Student: A glutamate juts from a strand of the target, the gamma subunit of biotin-independent malonate decarboxylase, toward the loops of an antibody Fv.

The target sequence is MSLPLRSLLDALFPRGHDVAVEDSVLTGTASTDDGEVTVIGTADKLEVGVDHALALAETVLASTAAHPHRPIVMLVDTAGQRLARRDELLGINGCFAHLAQTLDLARRRGARLVTLGYGESVSGGCG

The starting Fv is VH: EVKLVESGGGLVAPGGSLKLSCAASGFDFDLNEMSWVRQTPEKRLEWVAYISPGSKDIYYPDTVKGRFTISRDNAKNTLYLQMSSLKSEDTAIYYCIRNGLFSAYWGQGTTLTVSS VL: DVLMTQTPLSLPVSLGDQASISCRSSQTLLSLFGSNYLEWYLQKPGQSPKLLIYRASNRASGVPDRFSGSGSGTDFTLKISRVEAEDLGVYYCFQTFSYPRTFGGGTKLEIK

Predicted complex (target, then binder):
């Protein structure tokens, strides 16, 4: 059973969120009990193109530059998709290469990456 | 269809205050960044305020910082610009903008005239 | 602040001509990933501005392919391959690379 994206954001970030959604790409921040997090992600079974991947990577880079230790939460729409494993998203082709390099840079500088699948099932957790 | 309708413009004396409104429809307002941009009588365009979807990030240029306040009411799908200590150089058409990564939509504008 | 300089200020053309408008920024608009945060807008007479090009070279939805954007870093060009009457108006470049976000002074495309 899929959750509406607004309902998902409200449920994941009850202390508040500040996430923009355009062309099924999510970028922004949210508040948690442990502080602010950077939010990136995809919705609506998006087939990620170059422009989408660049927008996500630019958000991670800006987060890393301004807040090197801020966690990065990546939301992945798993409803009816092959995107059940985050390793496949990060390493599968050249249009994700910049995103993968930027996430690796963020991780090396102390940011924590948390990937959450949602859609027909919502899964969460660190690592 | 995206629709942005500004209101609240008018004639104000220098030093006065005015609040602009922008009614938004046709998109998920609470999931979109918004901005105000003004166009002077000389046709120059000037960005004057930005607000993130949840109001956590707000930016102004130095020309209006401390005098203008952008805000939003996501329950009412409405963007606001509170202006105070108005100067003659604030005379302009004020546009409500839905700005995004891949698109931008502008309202029709509302006119502010600051004149003694 | 990033200064945006457009040339020419006025560009008289005949319908069917090719037109070229230049925009220069006082600082680079090129991100580490090769995206140039430069937009082009057209304001037709009596209308609000409308987005033509985002990230220097990407046409916004519904924009005809006779419009193309090019350039990188500090030098950008908007080209119109065959000017039509609906293309007349004022063109603005706009940088979104740094705050405050700033516009060029405009280029008026008008009939000779």
């Amino acid at each position: 059973m899929s959750l509406p994206l607004r309902s998902l954001l409200d449920a994941l970030f009850p202390r508040g969120h500040d996430v923009a959604v355009e062309d099924s790409v999510l970028t922004g921040t949210a508040s948690t009990d442990d502080g602010e997090v950077t939010v990136i992600g995809t919705a609506d079974k998006l087939e990620v193109g170059v422009d989408h991947a660049l927008a996500l990577a630019e958000t991670v880079l800006a987060s890393t530059a301004a807040h090197p230790h801020r966690p990065i939460v990546m939301l992945v729409d798993t409803a009816g998709q092959r995107l059940a494993r985050r390793d496949e998203l990060l390493g599968i082709n050249g249009c994700f290469a910049h995103l993968a390099q930027t996430l690796d840079l963020a991780r090396r500088r102390g940011a924590r990456l948390v990937t959450l699948g949602y859609g027909e099932s919502v899964s969460g957790g660190c690592g | 269809e995206v629709k942005l309708v500004e209101s609240g413009g008018g004639l104000v004396a220098p030093g006065g205050s005015l609040k602009l409104s922008c009614a938004a429809s046709g998109f998920d307002f609470d999931l979109n960044e918004m901005s105000w941009v003004r166009q002077t009588p000389e046709k120059r365009l000037e960005w004057v305020a930005y607000i993130s979807p949840g109001s956590k990030d707000i930016y102004y240029p130095d020309t209006v910082k401390g005098r203008f306040t952008i805000s939003r009411d996501n329950a009412k799908n409405t963007l606001y610009l509170q202006m105070s200590s108005l100067k003659s150089e604030d005379t302009a058409i004020y546009y409500c903008i839905r700005n995004g990564l891949f698109s931008a939509y502008w309202g029709q504008g509302t006119t502010l005239t600051v004149s003694s | 602040d990033v200064l945006m300089t457009q040339t020419p200020l006025s560009l008289p053309v005949s319908l069917g001509d090719q037109a070229s408008i230049s925009c220069r920024s006082s600082q680079t608009l090129l991100s580490l990933f090769g995206s140039n945060y430069l937009e082009w807008y057209l304001q037709k007479p009596g209308q609000s501005p409308k987005l033509l090009i985002y990230r220097a070279s990407n046409r916004a939805s519904g924009v005809p392919d006779r419009f193309s954007g090019s350039g990188s870093g500090t030098d950008f060009t908007l080209k119109i391959s065959r000017v039509e009457a609906e293309d007349l108006g004022v063109y603005y470049c706009f940088q979104t690379f740094s705050y405050p976000r700033t516009f060029g002074g405009g280029t008026k495309l008008e009939i000779k």

How do they meet?

Tutor: That is target Glu22, numbering sequentially along each chain rather than by an antibody scheme. The heavy chain covers its strand, while the light chain faces a helix bearing target Glu58. All structures and effects of changes here are inferred from computer predictions, not measured. Each candidate is built on the best design so far, the incumbent, and compared with it.

Student: Take asparagine in place of heavy-chain Gly100, which grazes target Glu22 from CDR-H3. Is that worth pursuing?

Tutor: No, alone it is predicted to bind far worse. No reliable pose emerges, so contacts cannot explain why. The loop may struggle to fit a side chain among its present neighbours.

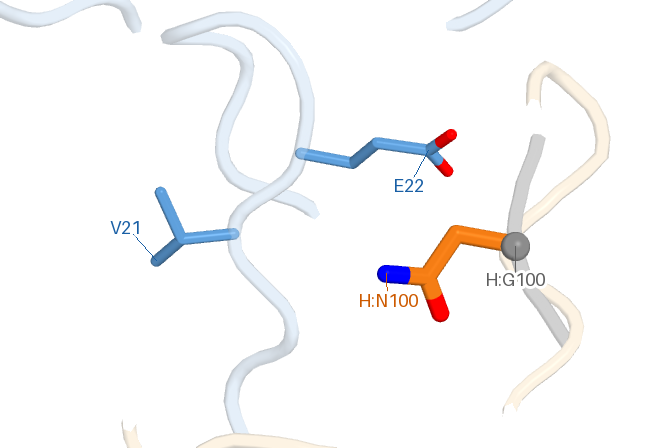
Asparagine in place of heavy-chain Gly100 is overlaid on the earlier pose near target Val21 and Glu22, with the old side chain gray, the new orange and target residues blue. The close-ups each come from a single predicted structure, whose polar contacts are dashed; the description keeps to bonds found in a majority of the models.

Student: In CDR-L1, light-chain Ser35 brushes target Leu54 and Glu58. With isoleucine in its place, would the binder hold more firmly?

Tutor: No, about as firmly in the prediction. Isoleucine rests against both residues, but light-chain Phe33 and Tyr37 lose contact with target His98 and Glu58, respectively. Gains and losses may cancel, and the incumbent stays.

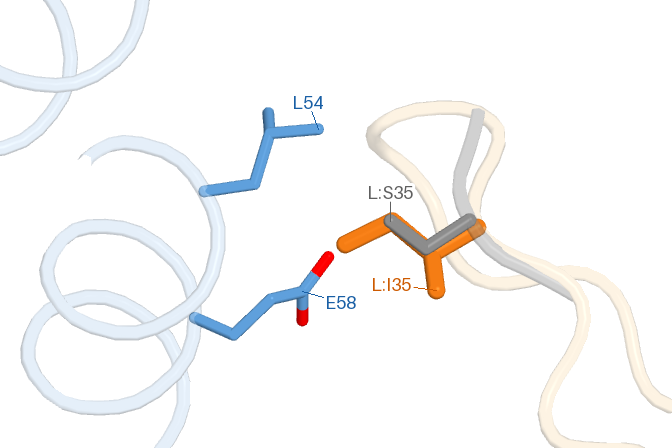
Isoleucine in place of light-chain Ser35 appears with target Leu54 and Glu58.

Student: Heavy-chain Leu101 makes a backbone hydrogen bond to target Glu22. Would a candidate with aspartate in its place bind less well?

Tutor: Yes, predicted binding is far worse, with no dependable pose. A negative charge is plausibly unwelcome beside target Glu22 and Asp23.

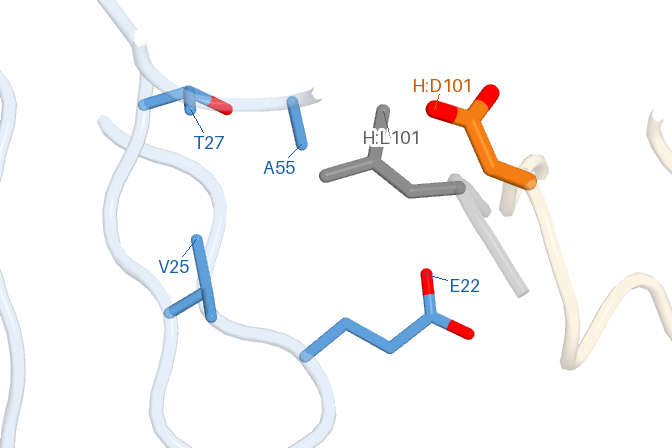
Aspartate in place of heavy-chain Leu101 is overlaid on the earlier pose near target Glu22, Val25 and Ala55.

Student: Consider tyrosine in place of heavy-chain Ser103, histidine in place of light-chain Phe33, and arginines in place of light-chain Tyr37 and Asn58. The serine hydrogen-bonds to target Glu22, and the phenylalanine covers target Ala57, Glu58, Leu61, His98 and Thr102. The old tyrosine leans on target Glu58, and the asparagine skims target Asp51. What is the net effect?

Tutor: Essentially none is predicted, so none is kept. The arginines form salt bridges with target Glu58 and Asp51, but the serine's side-chain bond disappears and histidine reaches only target Glu58 and Leu61. These effects may offset one another.

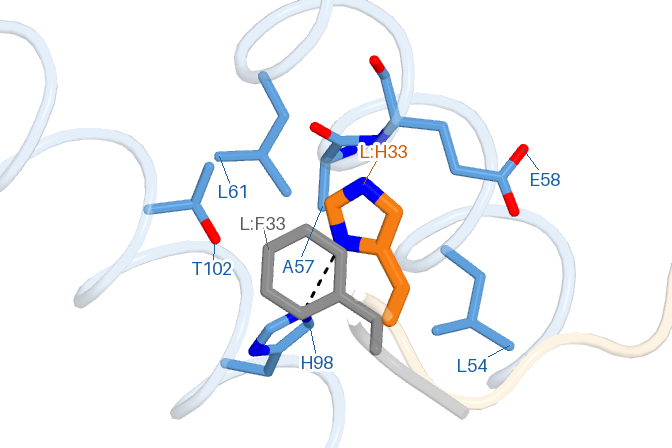
Histidine in place of light-chain Phe33 is shown with target Ala57, Glu58, Leu61, His98 and Thr102.

Student: Is isoleucine in place of light-chain Phe33, that same wide-reaching ring, worth pursuing alone?

Tutor: Yes, it is predicted to bind better and becomes the incumbent. Isoleucine nestles against target Leu54, Ala57 and Glu58, giving up Leu61, His98 and Thr102. A compact, branched hydrophobic group may fit this helix better than a ring.

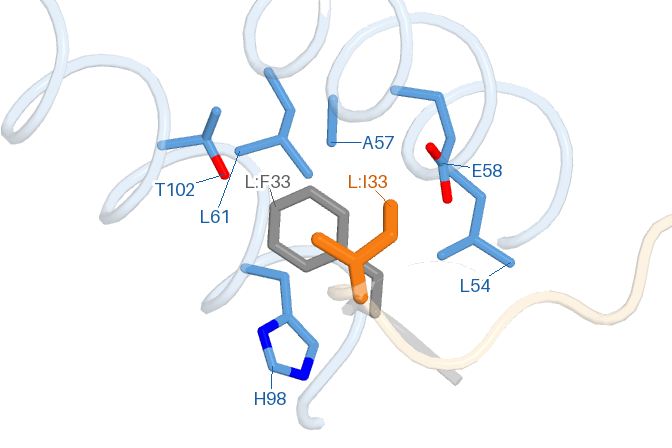
Isoleucine in place of light-chain Phe33 is shown with target Leu54, Ala57, Glu58 and Leu61.

Student: Heavy-chain Phe102 lies against target Glu22, Asp23, Val25, Asp51 and His52, and its backbone bonds to that glutamate. Would proline in its place give a firmer hold?

Tutor: No, the expected hold is far weaker, and the pose is uncertain. Proline removes the aromatic ring and backbone amide hydrogen and constrains the loop, any of which could matter.

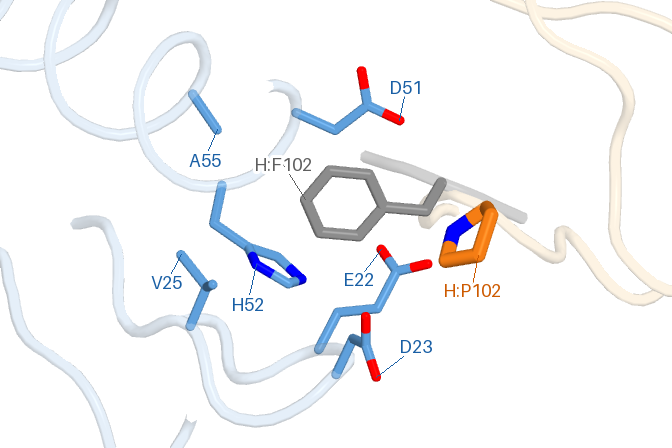
Proline in place of heavy-chain Phe102 is overlaid on the earlier pose near target Glu22, Asp23, Asp51 and His52.

Student: Would histidine in place of light-chain Tyr37, which leans on target Glu58, make it bind less well?

Tutor: No, it is predicted to bind better, and is carried forward. Histidine itself hardly reaches that glutamate, but light-chain Ser35 now hydrogen-bonds to it, and heavy-chain Phe102 meets target Ala55. The smaller ring perhaps lets other residues settle closer.

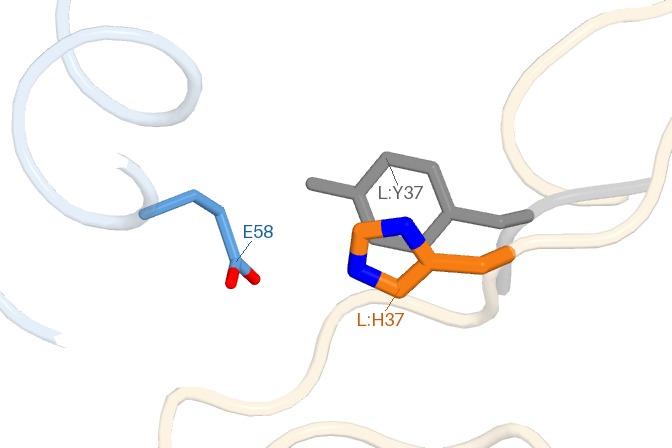
Histidine in place of light-chain Tyr37 appears beside target Glu58.

Student: Now take lysine in place of heavy-chain Glu33, asparagines in place of heavy-chain Gly100 and light-chain Ser31, and threonine in place of light-chain Ser98. In order, the old residues graze target Ala20, graze target Glu22, hydrogen-bond to target Glu58, and make no lasting contact. What is the net effect?

Tutor: A predicted gain in binding, so all four enter the incumbent. Lysine lies against target Ala20 and forms a salt bridge with Glu22. Heavy-chain Asn100 meets target Glu22 and Asp23, and the backbone bonds of heavy-chain Leu101 and Phe102 shift from that glutamate to the aspartate. Light-chain Asn31 keeps the bond to target Glu58, while threonine stays clear.

Reversing a charge beside an acidic strand is an appealing explanation, but no change is isolated. Notice that heavy-chain Asn100, so damaging alone, is accommodated in this setting.

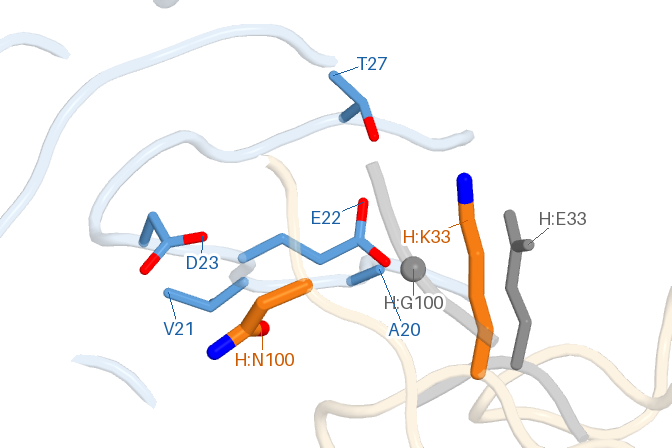
Lysine in place of heavy-chain Glu33 and asparagine in place of heavy-chain Gly100 appear with target Ala20, Glu22 and Asp23.

Student: In CDR-H2, heavy-chain Ser52 hydrogen-bonds to target Asp18. Is lysine in its place worth pursuing?

Tutor: No, modelled binding is worse. Lysine touches the aspartate without a hydrogen bond or salt bridge. It is probably too long to position its charge usefully.

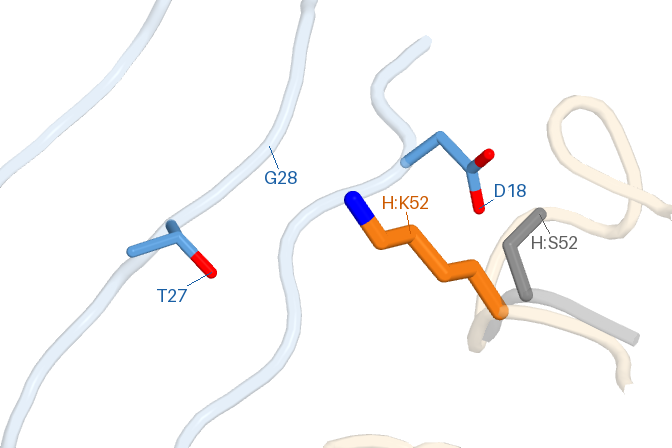
Lysine in place of heavy-chain Ser52 appears with target Asp18, Thr27 and Gly28.

Student: With glutamine in place of heavy-chain Asn32, which skims target Val21 from CDR-H1, would the hold be firmer?

Tutor: No, it is computed to be about as firm, so asparagine stays. Glutamine hydrogen-bonds to the valine's backbone, but ordering a longer side chain may cost what the bond earns.

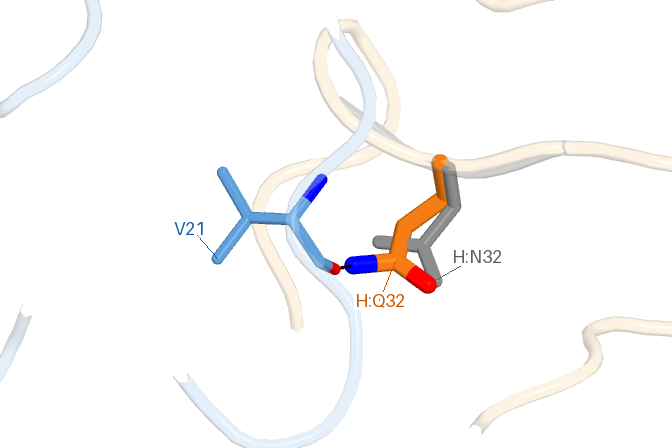
Glutamine in place of heavy-chain Asn32 appears beside target Val21.

Student: Would tyrosine in place of heavy-chain Ser52, the hydrogen-bond partner of target Asp18, weaken binding?

Tutor: Yes, the candidate is predicted to bind less well. Tyrosine rests on the aspartate without that bond, and although other hydrogen bonds appear, heavy-chain Asp28 loses its salt bridge to target Arg6. As with lysine, bulk seems a poor substitute for a well-placed hydroxyl.

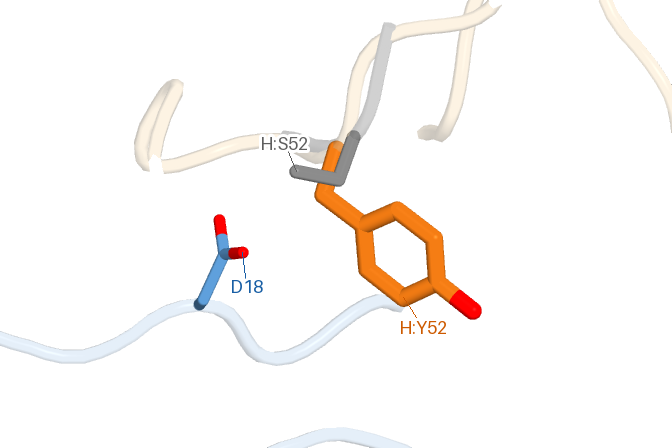
Tyrosine in place of heavy-chain Ser52 appears beside target Asp18.

Student: Light-chain Leu32 sits against target Leu61. What is the net effect of isoleucine in its place?

Tutor: No real effect is predicted, and leucine stays. Isoleucine keeps the contact, as suits a similar side chain, while heavy-chain Leu101 picks up target His52 without evident benefit.

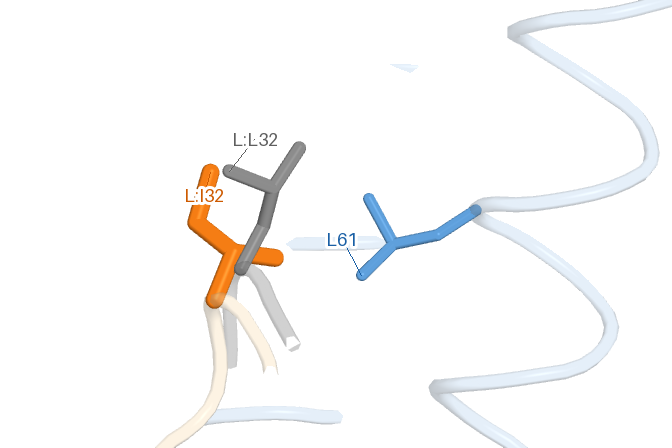
Isoleucine in place of light-chain Leu32 appears beside target Leu61.

Student: Consider tyrosine in place of heavy-chain Asp30, glycines in place of heavy-chain Leu31 and Leu101, and leucine in place of heavy-chain Phe102. The aspartate pairs with target Arg6. The first leucine contacts target Val21, the second target Glu22, Asp23, Val25 and Ala55, and the ring target Asp23, Asp51 and His52. Is this worth pursuing?

Tutor: No, predicted binding is far worse. Tyrosine touches target Arg6 without a salt bridge. Heavy-chain Gly31 retains only the backbone bond to target Val21, heavy-chain Gly101 has no stable contact, and the new leucine misses target His52 and the backbone bond to Asp23. Lost packing and charge pairing probably add up, though the blame cannot be divided.

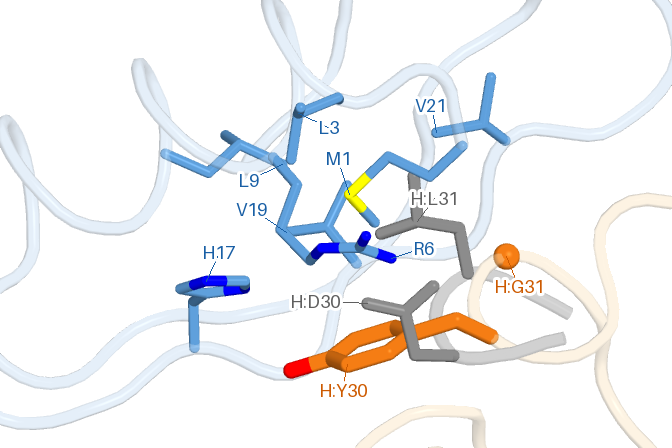
Glycine in place of heavy-chain Leu31 and tyrosine in place of heavy-chain Asp30 appear with target Met1, Arg6 and Val21.

Student: Take serines in place of heavy-chain Ala104 and light-chain Asn31, proline in place of light-chain Leu32, and threonine in place of light-chain Ser35. The alanine has no lasting contact, the leucine meets target Leu61, and the other two hydrogen-bond to target Glu58. Would the hold be firmer?

Tutor: No, the modelled hold is much the same, and the incumbent stands. Those contacts all survive, which may explain the tie, and threonine adds a contact with target Leu54.

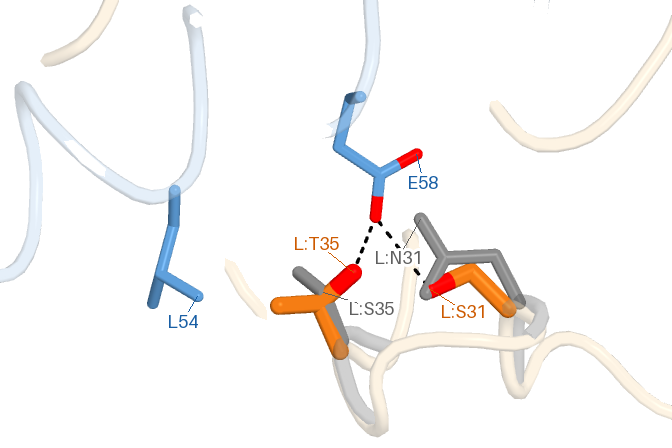
Threonine in place of light-chain Ser35 and serine in place of light-chain Asn31 appear with target Leu54 and Glu58.

Student: Would glutamate in place of light-chain Leu32, against target Leu61, make it bind less well?

Tutor: No, it is expected to bind about as well, and is not kept. Glutamate makes the same contact, suggesting a position exposed enough to leave a charge in water.

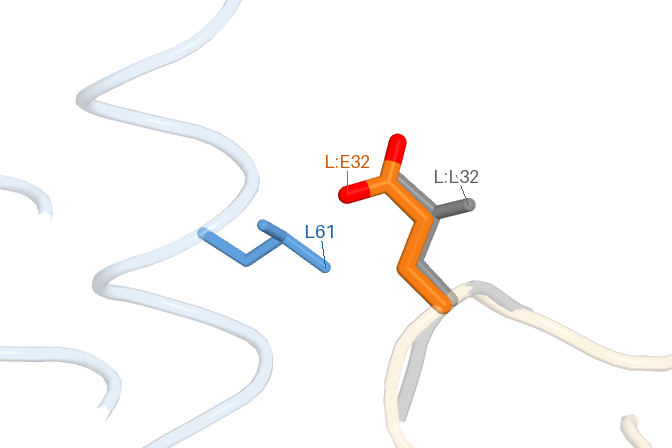
Glutamate in place of light-chain Leu32 appears beside target Leu61.

Student: Heavy-chain Pro53 tucks against target Val19 and Ala20. What is the net effect of tyrosine in its place?

Tutor: A large predicted loss of binding. There is no trustworthy pose to inspect, but the bulky ring may crowd the strand, or CDR-H2 may need proline's rigidity.

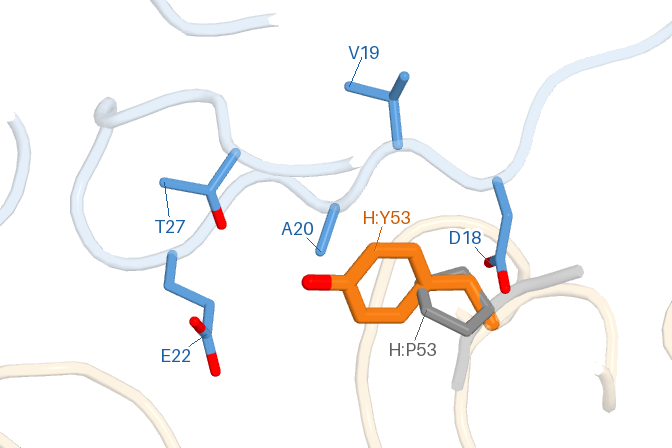
Tyrosine in place of heavy-chain Pro53 is overlaid on the earlier pose near target Asp18, Val19 and Ala20.

Student: Light-chain Ser35 hydrogen-bonds to target Glu58. Is glycine in its place worth pursuing?

Tutor: Not for binding, which is predicted to stay about level, so serine remains. The bond disappears, but light-chain Asn31 now presses against that glutamate and may compensate.

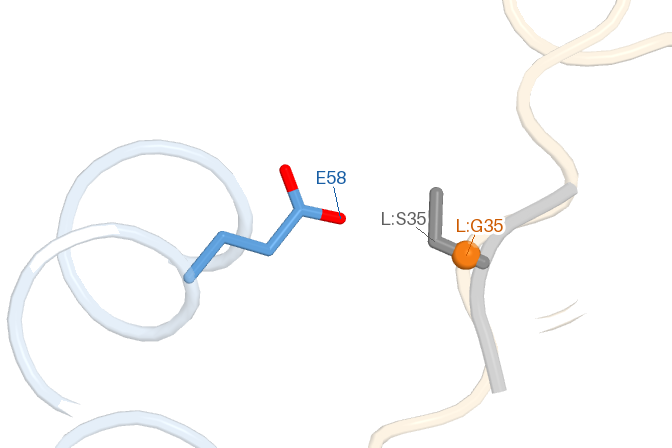
Glycine in place of light-chain Ser35 appears beside target Glu58.

Student: Which design comes out best overall?

Tutor: The one carrying heavy-chain Lys33 and Asn100 with light-chain Asn31, Ile33, His37 and Thr98. It is predicted to bind far better than the start, with a confidently modelled interface.

Its sequence is VH: EVKLVESGGGLVAPGGSLKLSCAASGFDFDLNKMSWVRQTPEKRLEWVAYISPGSKDIYYPDTVKGRFTISRDNAKNTLYLQMSSLKSEDTAIYYCIRNNLFSAYWGQGTTLTVSS VL: DVLMTQTPLSLPVSLGDQASISCRSSQTLLNLIGSNHLEWYLQKPGQSPKLLIYRASNRASGVPDRFSGSGSGTDFTLKISRVEAEDLGVYYCFQTFTYPRTFGGGTKLEIK

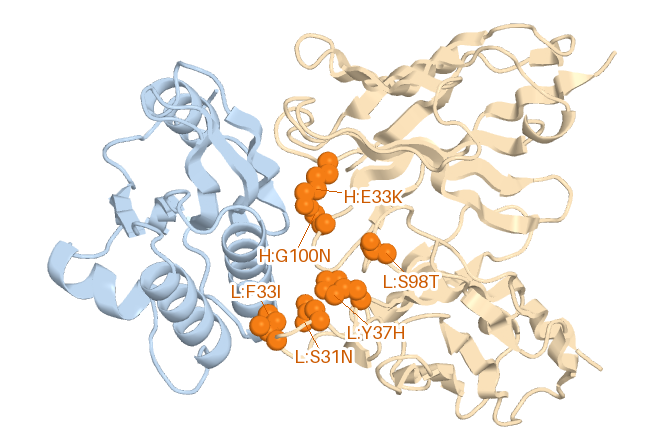
The whole final complex shows the target in pale blue and the binder in pale orange, with side chains that differ from the start as orange spheres.

Student: What does this target want from a binder?

Tutor: Along its acidic strand, the predictions favor a close fit: small, polar heavy-chain Ser52 at target Asp18, compact heavy-chain Pro53 at target Val19 and Ala20, and large, hydrophobic heavy-chain Leu101 and Phe102 between target Asp23 and the helix. The favored design also sets heavy-chain Leu31 against target Val21, and pairs heavy-chain Asp28 and Asp30 with target Arg6 and heavy-chain Lys33 with target Glu22, though their separate worth is untested.

On the helix, the predictions favor branched light-chain Ile33 and the modest ring of light-chain His37. In the best design, light-chain Asn31, Ser35 and His37 hydrogen-bond to target Glu58, and light-chain Arg55 balances its charge. Light-chain positions 32 and 35 tolerate variety without predicted gain.

The predictions argue against bulk at heavy-chain positions 52 and 53, aspartate at 101, proline at 102, and stripping several packing side chains at once. They also favor judging a change in its surroundings, since heavy-chain Asn100 is costly in the starting design yet belongs to the best one.